# Mutating a nanobody against a bacterial nucleotidyltransferase

Target nucleotidyltransferase: MSIDMERLAEICRRYQVRELALFGSVLRDDFSADSDVDVLVEFEPEAFVGLVHLGHLQEDLERVVGRRVDLVPKRGLKLFVRDTVLAEAEVIYAVSH

Starting nanobody (numbered sequentially, not by an antibody scheme): QVQLVESGGGLVRTGGSLRLSCAASGSLSGRLVFKWYRQAPGLQREWIATIFNPDLIFYASSVEGRFTGSRENEETVYLYLNNLEPEDTAVYYCEVRDPPRKESYWGQGTQVTVSS

Modelled complex:
Amino acid sequence: MSIDMERLAEICRRYQVRELALFGSVLRDDFSADSDVDVLVEFEPEAFVGLVHLGHLQEDLERVVGRRVDLVPKRGLKLFVRDTVLAEAEVIYAVSH
Amino acid sequence: QVQLVESGGGLVRTGGSLRLSCAASGSLSGRLVFKWYRQAPGLQREWIATIFNPDLIFYASSVEGRFTGSRENEETVYLYLNNLEPEDTAVYYCEVRDPPRKESYWGQGTQVTVSS
């Protein structure tokens, strides 16, 4: 699975993404061809993010990644897993200055 | 103690190929992410690839389609450099990230020189 970062970055700019990170099984040896890619997303503060916005972002990410994406907004993490997820996540896109 | 060893660099003619390797050893979490960078003289270090696992690899647009990453196991990755041009001349660095331990380690680099 070969991913051109510029294609990913264009999608992130289109959907007002501030930061995108991978977490979960993609970091482990139990990741397989059938595994979803767990993606953590943080949006720009001014972004209006509803279910349609999230759904379109997920579909576009799936096209670039080439497999199912489980898209999780950072603010949507359950409290009891938040620290663990944030500690292990690997950032792949961030708005630079 | 964590050790990271790059190898496989060398002198090659334009259009040639090389395989770089990066092997990590020591006290690691087993949830490693490998990254490749390069730095030409007088330039800033450039990210070129991130290898999460054998099935998920990200590339900078500058090398996409010419360079191929692979992961042999939890502690060893390769970078296949194909269709090399003089502008690919650089010291190539491997970084291993251990996200659960919030640690990052770098190798000393391996020189790649592409002649006309």

All structures and binding effects here are computed, not measured.

## Round 1: N53->Y

Does N53->Y undermine what the starting nanobody already does well? No, it is predicted to build on it. In the binder's CDR2 loop, N53 hydrogen-bonds to the backbone of target V26 and rests against target F31. Tyrosine only grazes both, so the gain may come from its neighbors: binder P54 now meets target F31, and binder D55 makes a backbone hydrogen bond with target M1. This variant becomes the incumbent, the design that new mutations start from.

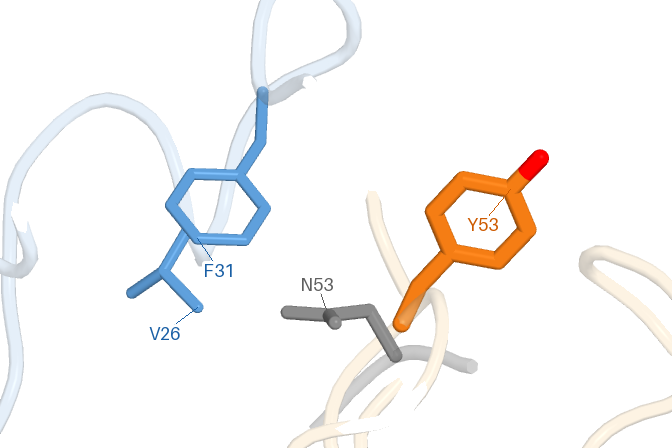
N53->Y beside target V26 and F31, with the old side chain gray, the new one orange and the target's residues blue. The close-ups each come from a single predicted structure, whose polar contacts are dashed; the text follows the consensus of the predictions, so the two can differ.

## Round 2: P54->G/L56->I

Does P54->G/L56->I do anything to binding at all? Yes, it strengthens predicted binding. In CDR2, isoleucine trades leucine's contacts with target M1 and I3 for V26, F31 and R67, keeping V37. Glycine gives up most of proline's contact with target F31, but binder Y53 now settles against target V26 and L27. A more flexible loop may allow this fit, though neither mutation is tested alone. Both carry forward.

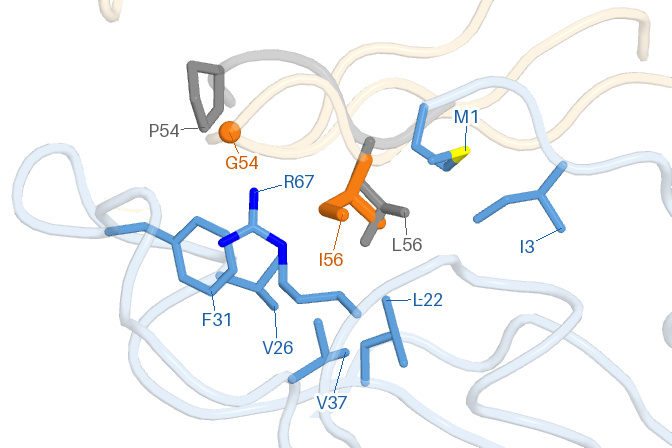
P54->G/L56->I among target M1, I3, V26, F31, V37 and R67.

## Round 3: F52->M

True or false: the F52->M variant binds less tightly than the incumbent. True, and the predicted drop is large. The ring of F52, in CDR2, lies against target L22, V26, L27, E90 and I92, a mostly hydrophobic patch. Methionine is greasy too, but loses V26 and I92, suggesting that the ring's shape matters. The binder keeps F52.

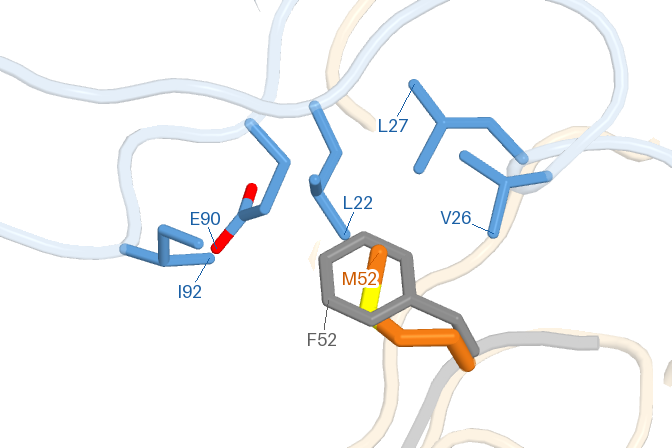
F52->M against target L22, V26, L27, E90 and I92.

## Round 4: Y53->S/D55->E

Does Y53->S/D55->E sacrifice binding strength? Yes, modelled strength falls. Binder Y53 lies along target V26 through D29, and serine replaces that packing with hydrogen bonds to the backbone of V26 and R28. Glutamate at binder position 55 preserves the backbone bond to target M1. The lost packing may contribute, but the mutations can't be separated here. Neither is kept.

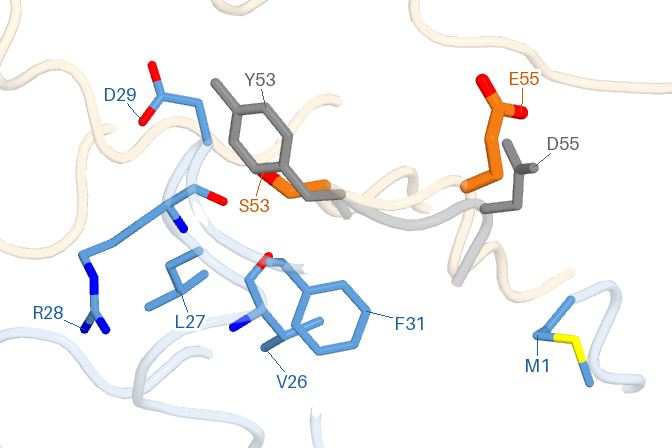
Y53->S/D55->E near target M1, V26 through D29, and F31.

## Round 5: Y53->W/Y59->Q

Does Y53->W/Y59->Q make this binder stickier? No, it is predicted to be about equally sticky. Tryptophan adds contact with target F31 and hydrogen bonds to the backbone of L27 and R28. Glutamine, further along CDR2, keeps the backbone bonds to target I3 and M5 and hydrogen-bonds to S2. Binder I56 loses target V26 and V37, perhaps offsetting those gains. The incumbent stays.

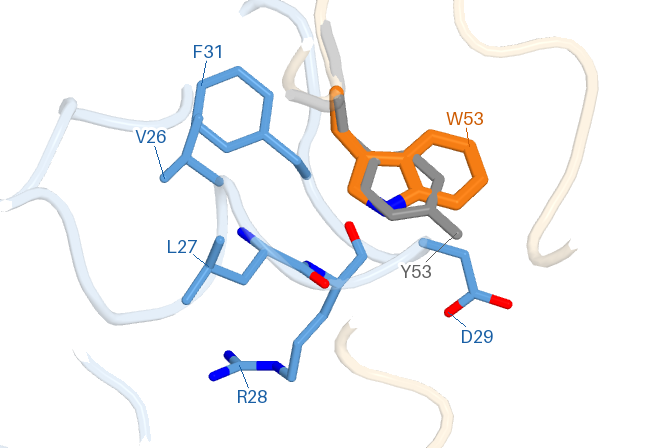
Y53->W alongside target V26 through D29 and F31.

## Round 6: Y53->N

What's the verdict on Y53->N? Neutral, with computed binding about the same. Restoring asparagine exchanges the ring's packing for hydrogen bonds to the backbone of target V26, L27 and R28. Tyrosine's advantage from round 1 has gone now that binder positions 54 and 56 have changed, so a residue's value appears to depend on its neighbors. Y53 remains in the incumbent.

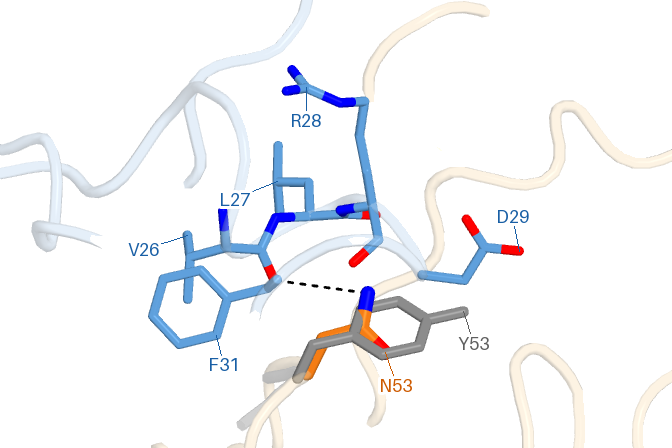
Y53->N alongside target V26 through D29 and F31.

## Round 7: G54->W/P99->H

Does G54->W/P99->H undermine what the incumbent does well? Yes, predicted binding suffers badly. Tryptophan reaches target D29 and F31, while histidine, in CDR3, swaps proline's packing against target E88 for hydrogen bonds to E90 and the E88 backbone. Binder I56 loses target V37, and binder R97 loses its packing against target E90. These contacts don't explain so large a drop, and both mutations are discarded.

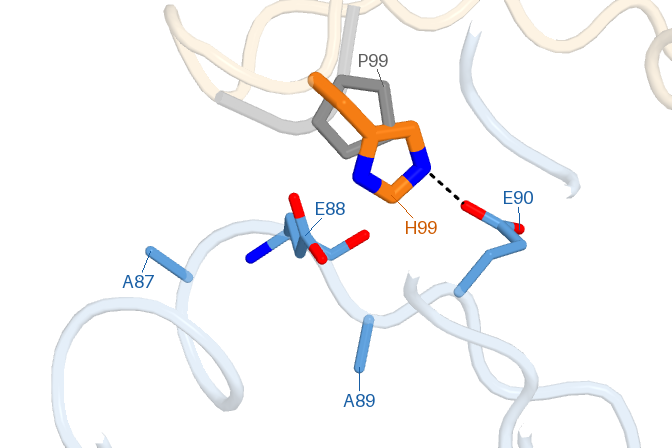
P99->H next to target A87 through E90.

## Round 8: Y53->S/G54->Y

Does Y53->S/G54->Y affect binding at all? Yes, it is expected to weaken it. The new tyrosine reaches target F31, S32 and A33, where glycine made little contact. Serine, however, touches only target F31, giving up the backbone bond to V26 and the packing from V26 through D29. The bulkier neighbor may be pulling it out of place. The incumbent holds.

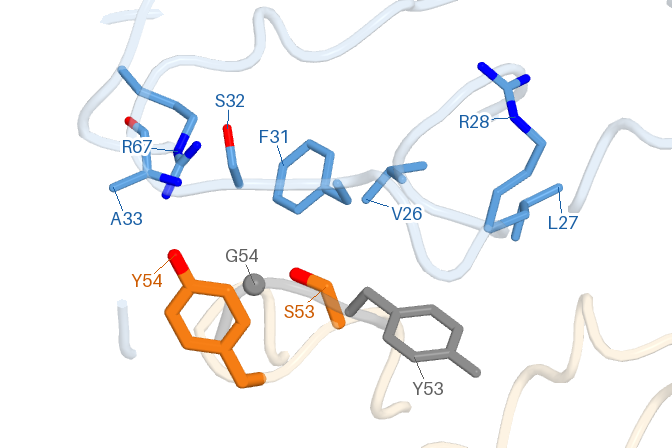
Y53->S/G54->Y near target V26 through R28 and F31 through A33.

## Round 9: F58->S

True or false: F58->S loosens the binder's grip. True; predicted binding is far weaker. In CDR2, F58 nestles among target I3, M5, L8, L22 and I92, a hydrophobic cluster that small, polar serine presumably cannot fill. The variant can't be placed reliably on the target, so its contacts are unknown. The binder keeps F58.

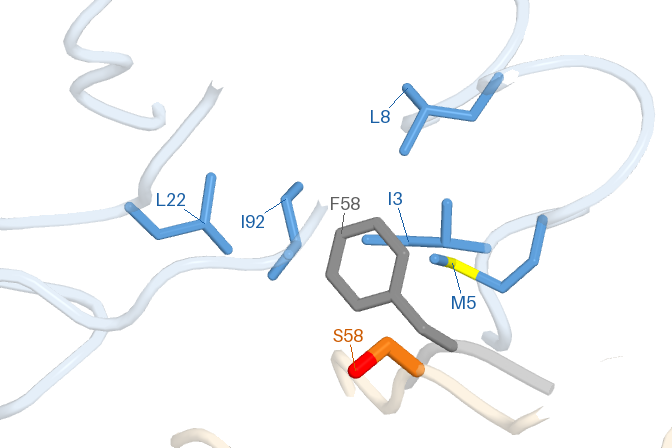
F58->S with target I3, M5, L8, L22 and I92.

## Round 10: L32->N/Y53->R

Does L32->N/Y53->R sacrifice binding strength? No, predicted strength improves. In CDR1, L32 only brushes target L27, whereas asparagine forms a backbone-to-backbone hydrogen bond with it. Arginine lies along target V26, L27, R28 and F31 and hydrogen-bonds to the backbone of L27 and R28. Its long stem and polar tip may combine what tyrosine and asparagine each offered there, though the credit belongs to the pair. Both join the incumbent.

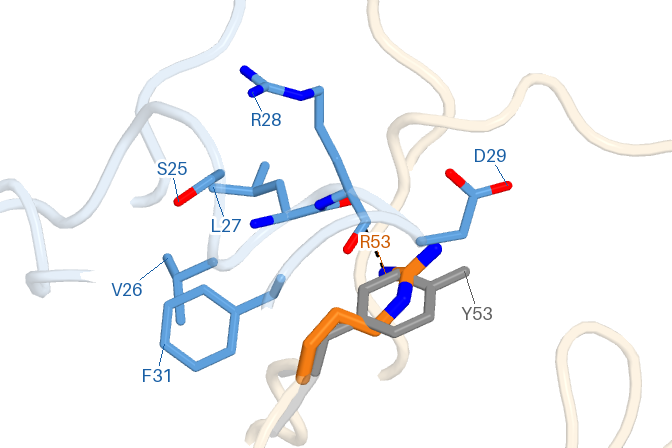
Y53->R alongside target S25 through D29 and F31.

## Round 11: R31->L/P99->K

Does R31->L/P99->K make the binder stickier? Yes, stickier in the prediction. Binder R31, in CDR1, forms a salt bridge with target E88 but sits near the positive target R28. Leucine removes both the bridge and the likely repulsion, and touches target L27, R28 and E88. Lysine keeps proline's contact with target E88 and adds packing against L27 and E90, a hydrogen bond to the A89 backbone and a salt bridge with E90. Together they seem to move a positive charge to a better spot, and both carry forward.

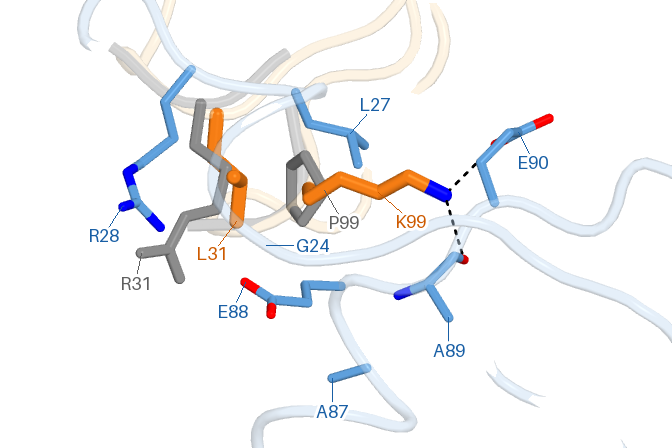
R31->L/P99->K with target L27, R28 and A87 through E90.

## Round 12: I57->K/F58->T

What's the verdict on I57->K/F58->T? Unfavorable, with much weaker modelled binding. Threonine keeps target I3 and M5 but loses L8, L22 and I92. Backbone pairing also frays: lysine lacks isoleucine's bond to target M1, and binder Y59 loses its bonds to target I3 and M5. This fits round 9, although lysine may share the blame. Neither mutation stays.

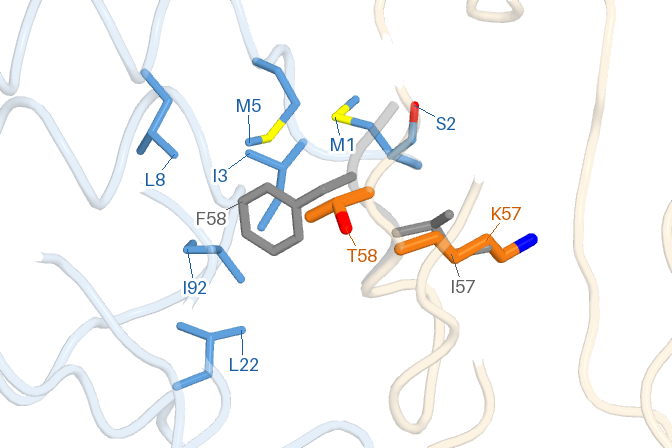
I57->K/F58->T against target M1 through I3, M5, L8, L22 and I92.

## Round 13: F52->Y

Does F52->Y undermine the incumbent's hold? Yes, severely, according to the prediction. Tyrosine adds just a hydroxyl, yet like methionine it loses target V26 and I92. The patch probably can't accommodate that polar group without displacing the ring. The binder again keeps F52.

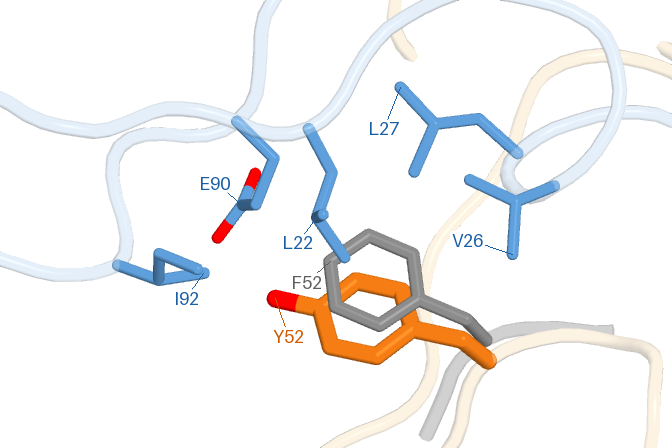
F52->Y against target L22, V26, L27, E90 and I92.

## Round 14: R53->I

Does R53->I do anything to binding? Yes, it greatly weakens computed binding. Isoleucine keeps the backbone bond to target V26 and touches L27, R28, D29 and F31, but loses arginine's packing against V26 and its hydrogen bond to L27. A branched, nonpolar side chain seems a poor match for this exposed target backbone. The incumbent stands.

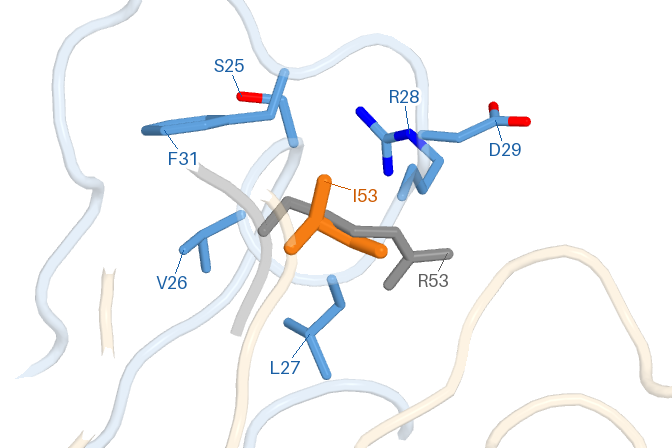
R53->I alongside target S25 through D29 and F31.

## Round 15: R53->S

True or false: the R53->S variant binds less tightly than the incumbent. True, it is predicted to bind less tightly. Serine hydrogen-bonds to the backbone of target V26 and R28 and still touches F31, but loses arginine's packing from V26 through R28. Those bonds may explain why it costs less than isoleucine. The binder keeps R53.

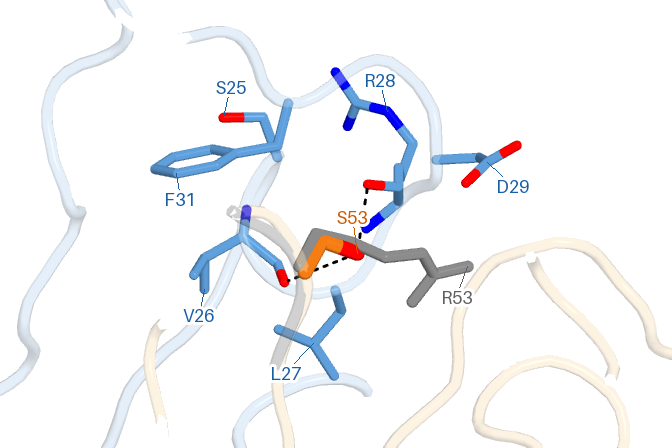
R53->S alongside target S25 through D29 and F31.

## Round 16: N32->P/K99->N

Does N32->P/K99->N sacrifice binding strength? Yes, the predicted loss is large. Proline, which has no backbone NH to donate, loses the bond to target L27 and makes no lasting contact. Asparagine at 99 hydrogen-bonds to target E88, A89 and E90 but lacks lysine's salt bridge and its contact with L27. Either loss could matter, and neither mutation is kept.

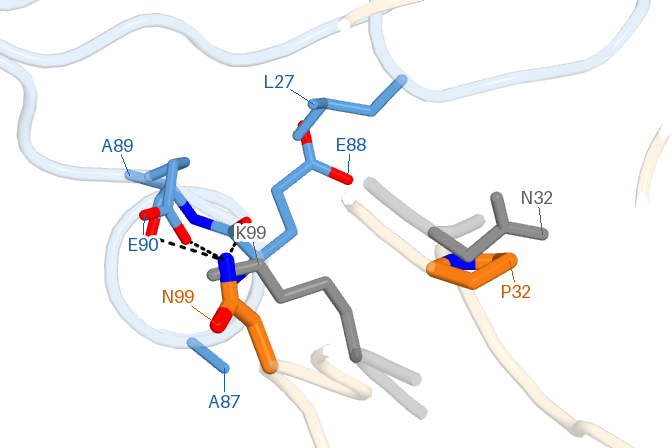
N32->P/K99->N with target L27 and A87 through E90.

## Round 17: L31->D/I57->L

Does L31->D/I57->L make the binder stickier? No, it is predicted to be far less sticky. No dependable bound structure emerges, so any explanation is tentative. Aspartate would put a negative charge where leucine meets the target's hydrophobic L27 and acidic E88, while the change at 57 might disturb backbone pairing with target M1 and I3. The incumbent is unchanged.

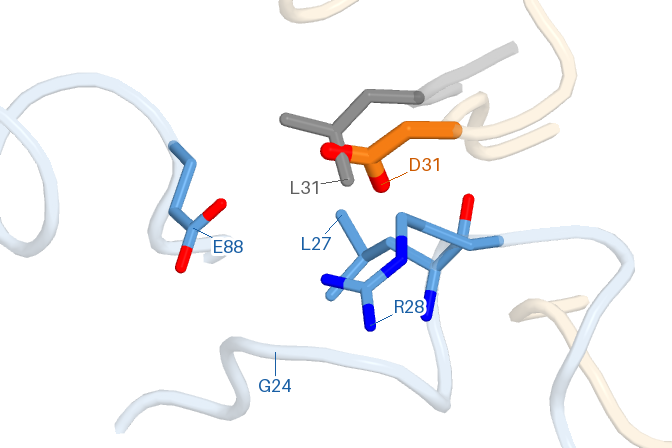
L31->D, laid onto the earlier design's pose, near target G24, L27, R28 and E88.

## The resulting design

The best design comes from round 11 and is predicted to bind far better than the start. It carries R31->L/L32->N/N53->R/P54->G/L56->I/P99->K.

Final nanobody: QVQLVESGGGLVRTGGSLRLSCAASGSLSGLNVFKWYRQAPGLQREWIATIFRGDIIFYASSVEGRFTGSRENEETVYLYLNNLEPEDTAVYYCEVRDKPRKESYWGQGTQVTVSS

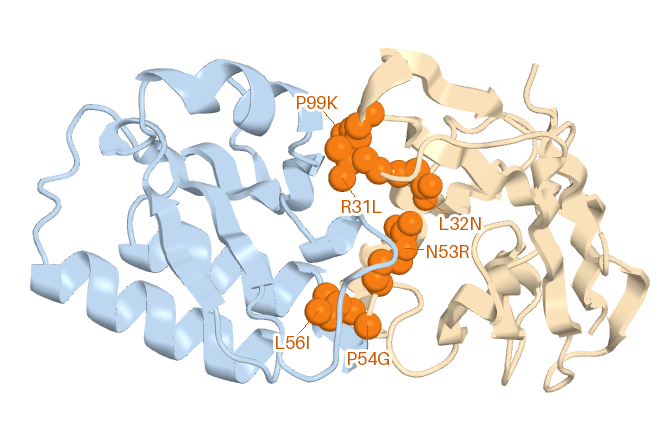
The final complex, with the target pale blue, the binder pale orange and the side chains that differ from the start as orange spheres.

## What this target wants

The predictions favor phenylalanines at binder positions 52 and 58, covering the hydrophobic surface around target L22 and I92. Beside them, binder residues 55, 57 and 59 pair their backbones with target M1, I3 and M5.

At binder position 53, the favored arginine both packs along target V26 through R28 and hydrogen-bonds to the backbone there. It is accompanied by glycine at 54, isoleucine at 56 and asparagine at 32, whose backbone bonds to target L27. Leucine at 31 and lysine at 99 are favored together, placing a hydrophobe near target L27 and a positive charge at target E90.

The predictions argue against replacing either phenylalanine, even with tyrosine at 52, and against serine or isoleucine at 53. On the less direct evidence of paired mutations, they also discourage bulky rings at 54, aspartate at 31, proline at 32 and giving up the charge at 99.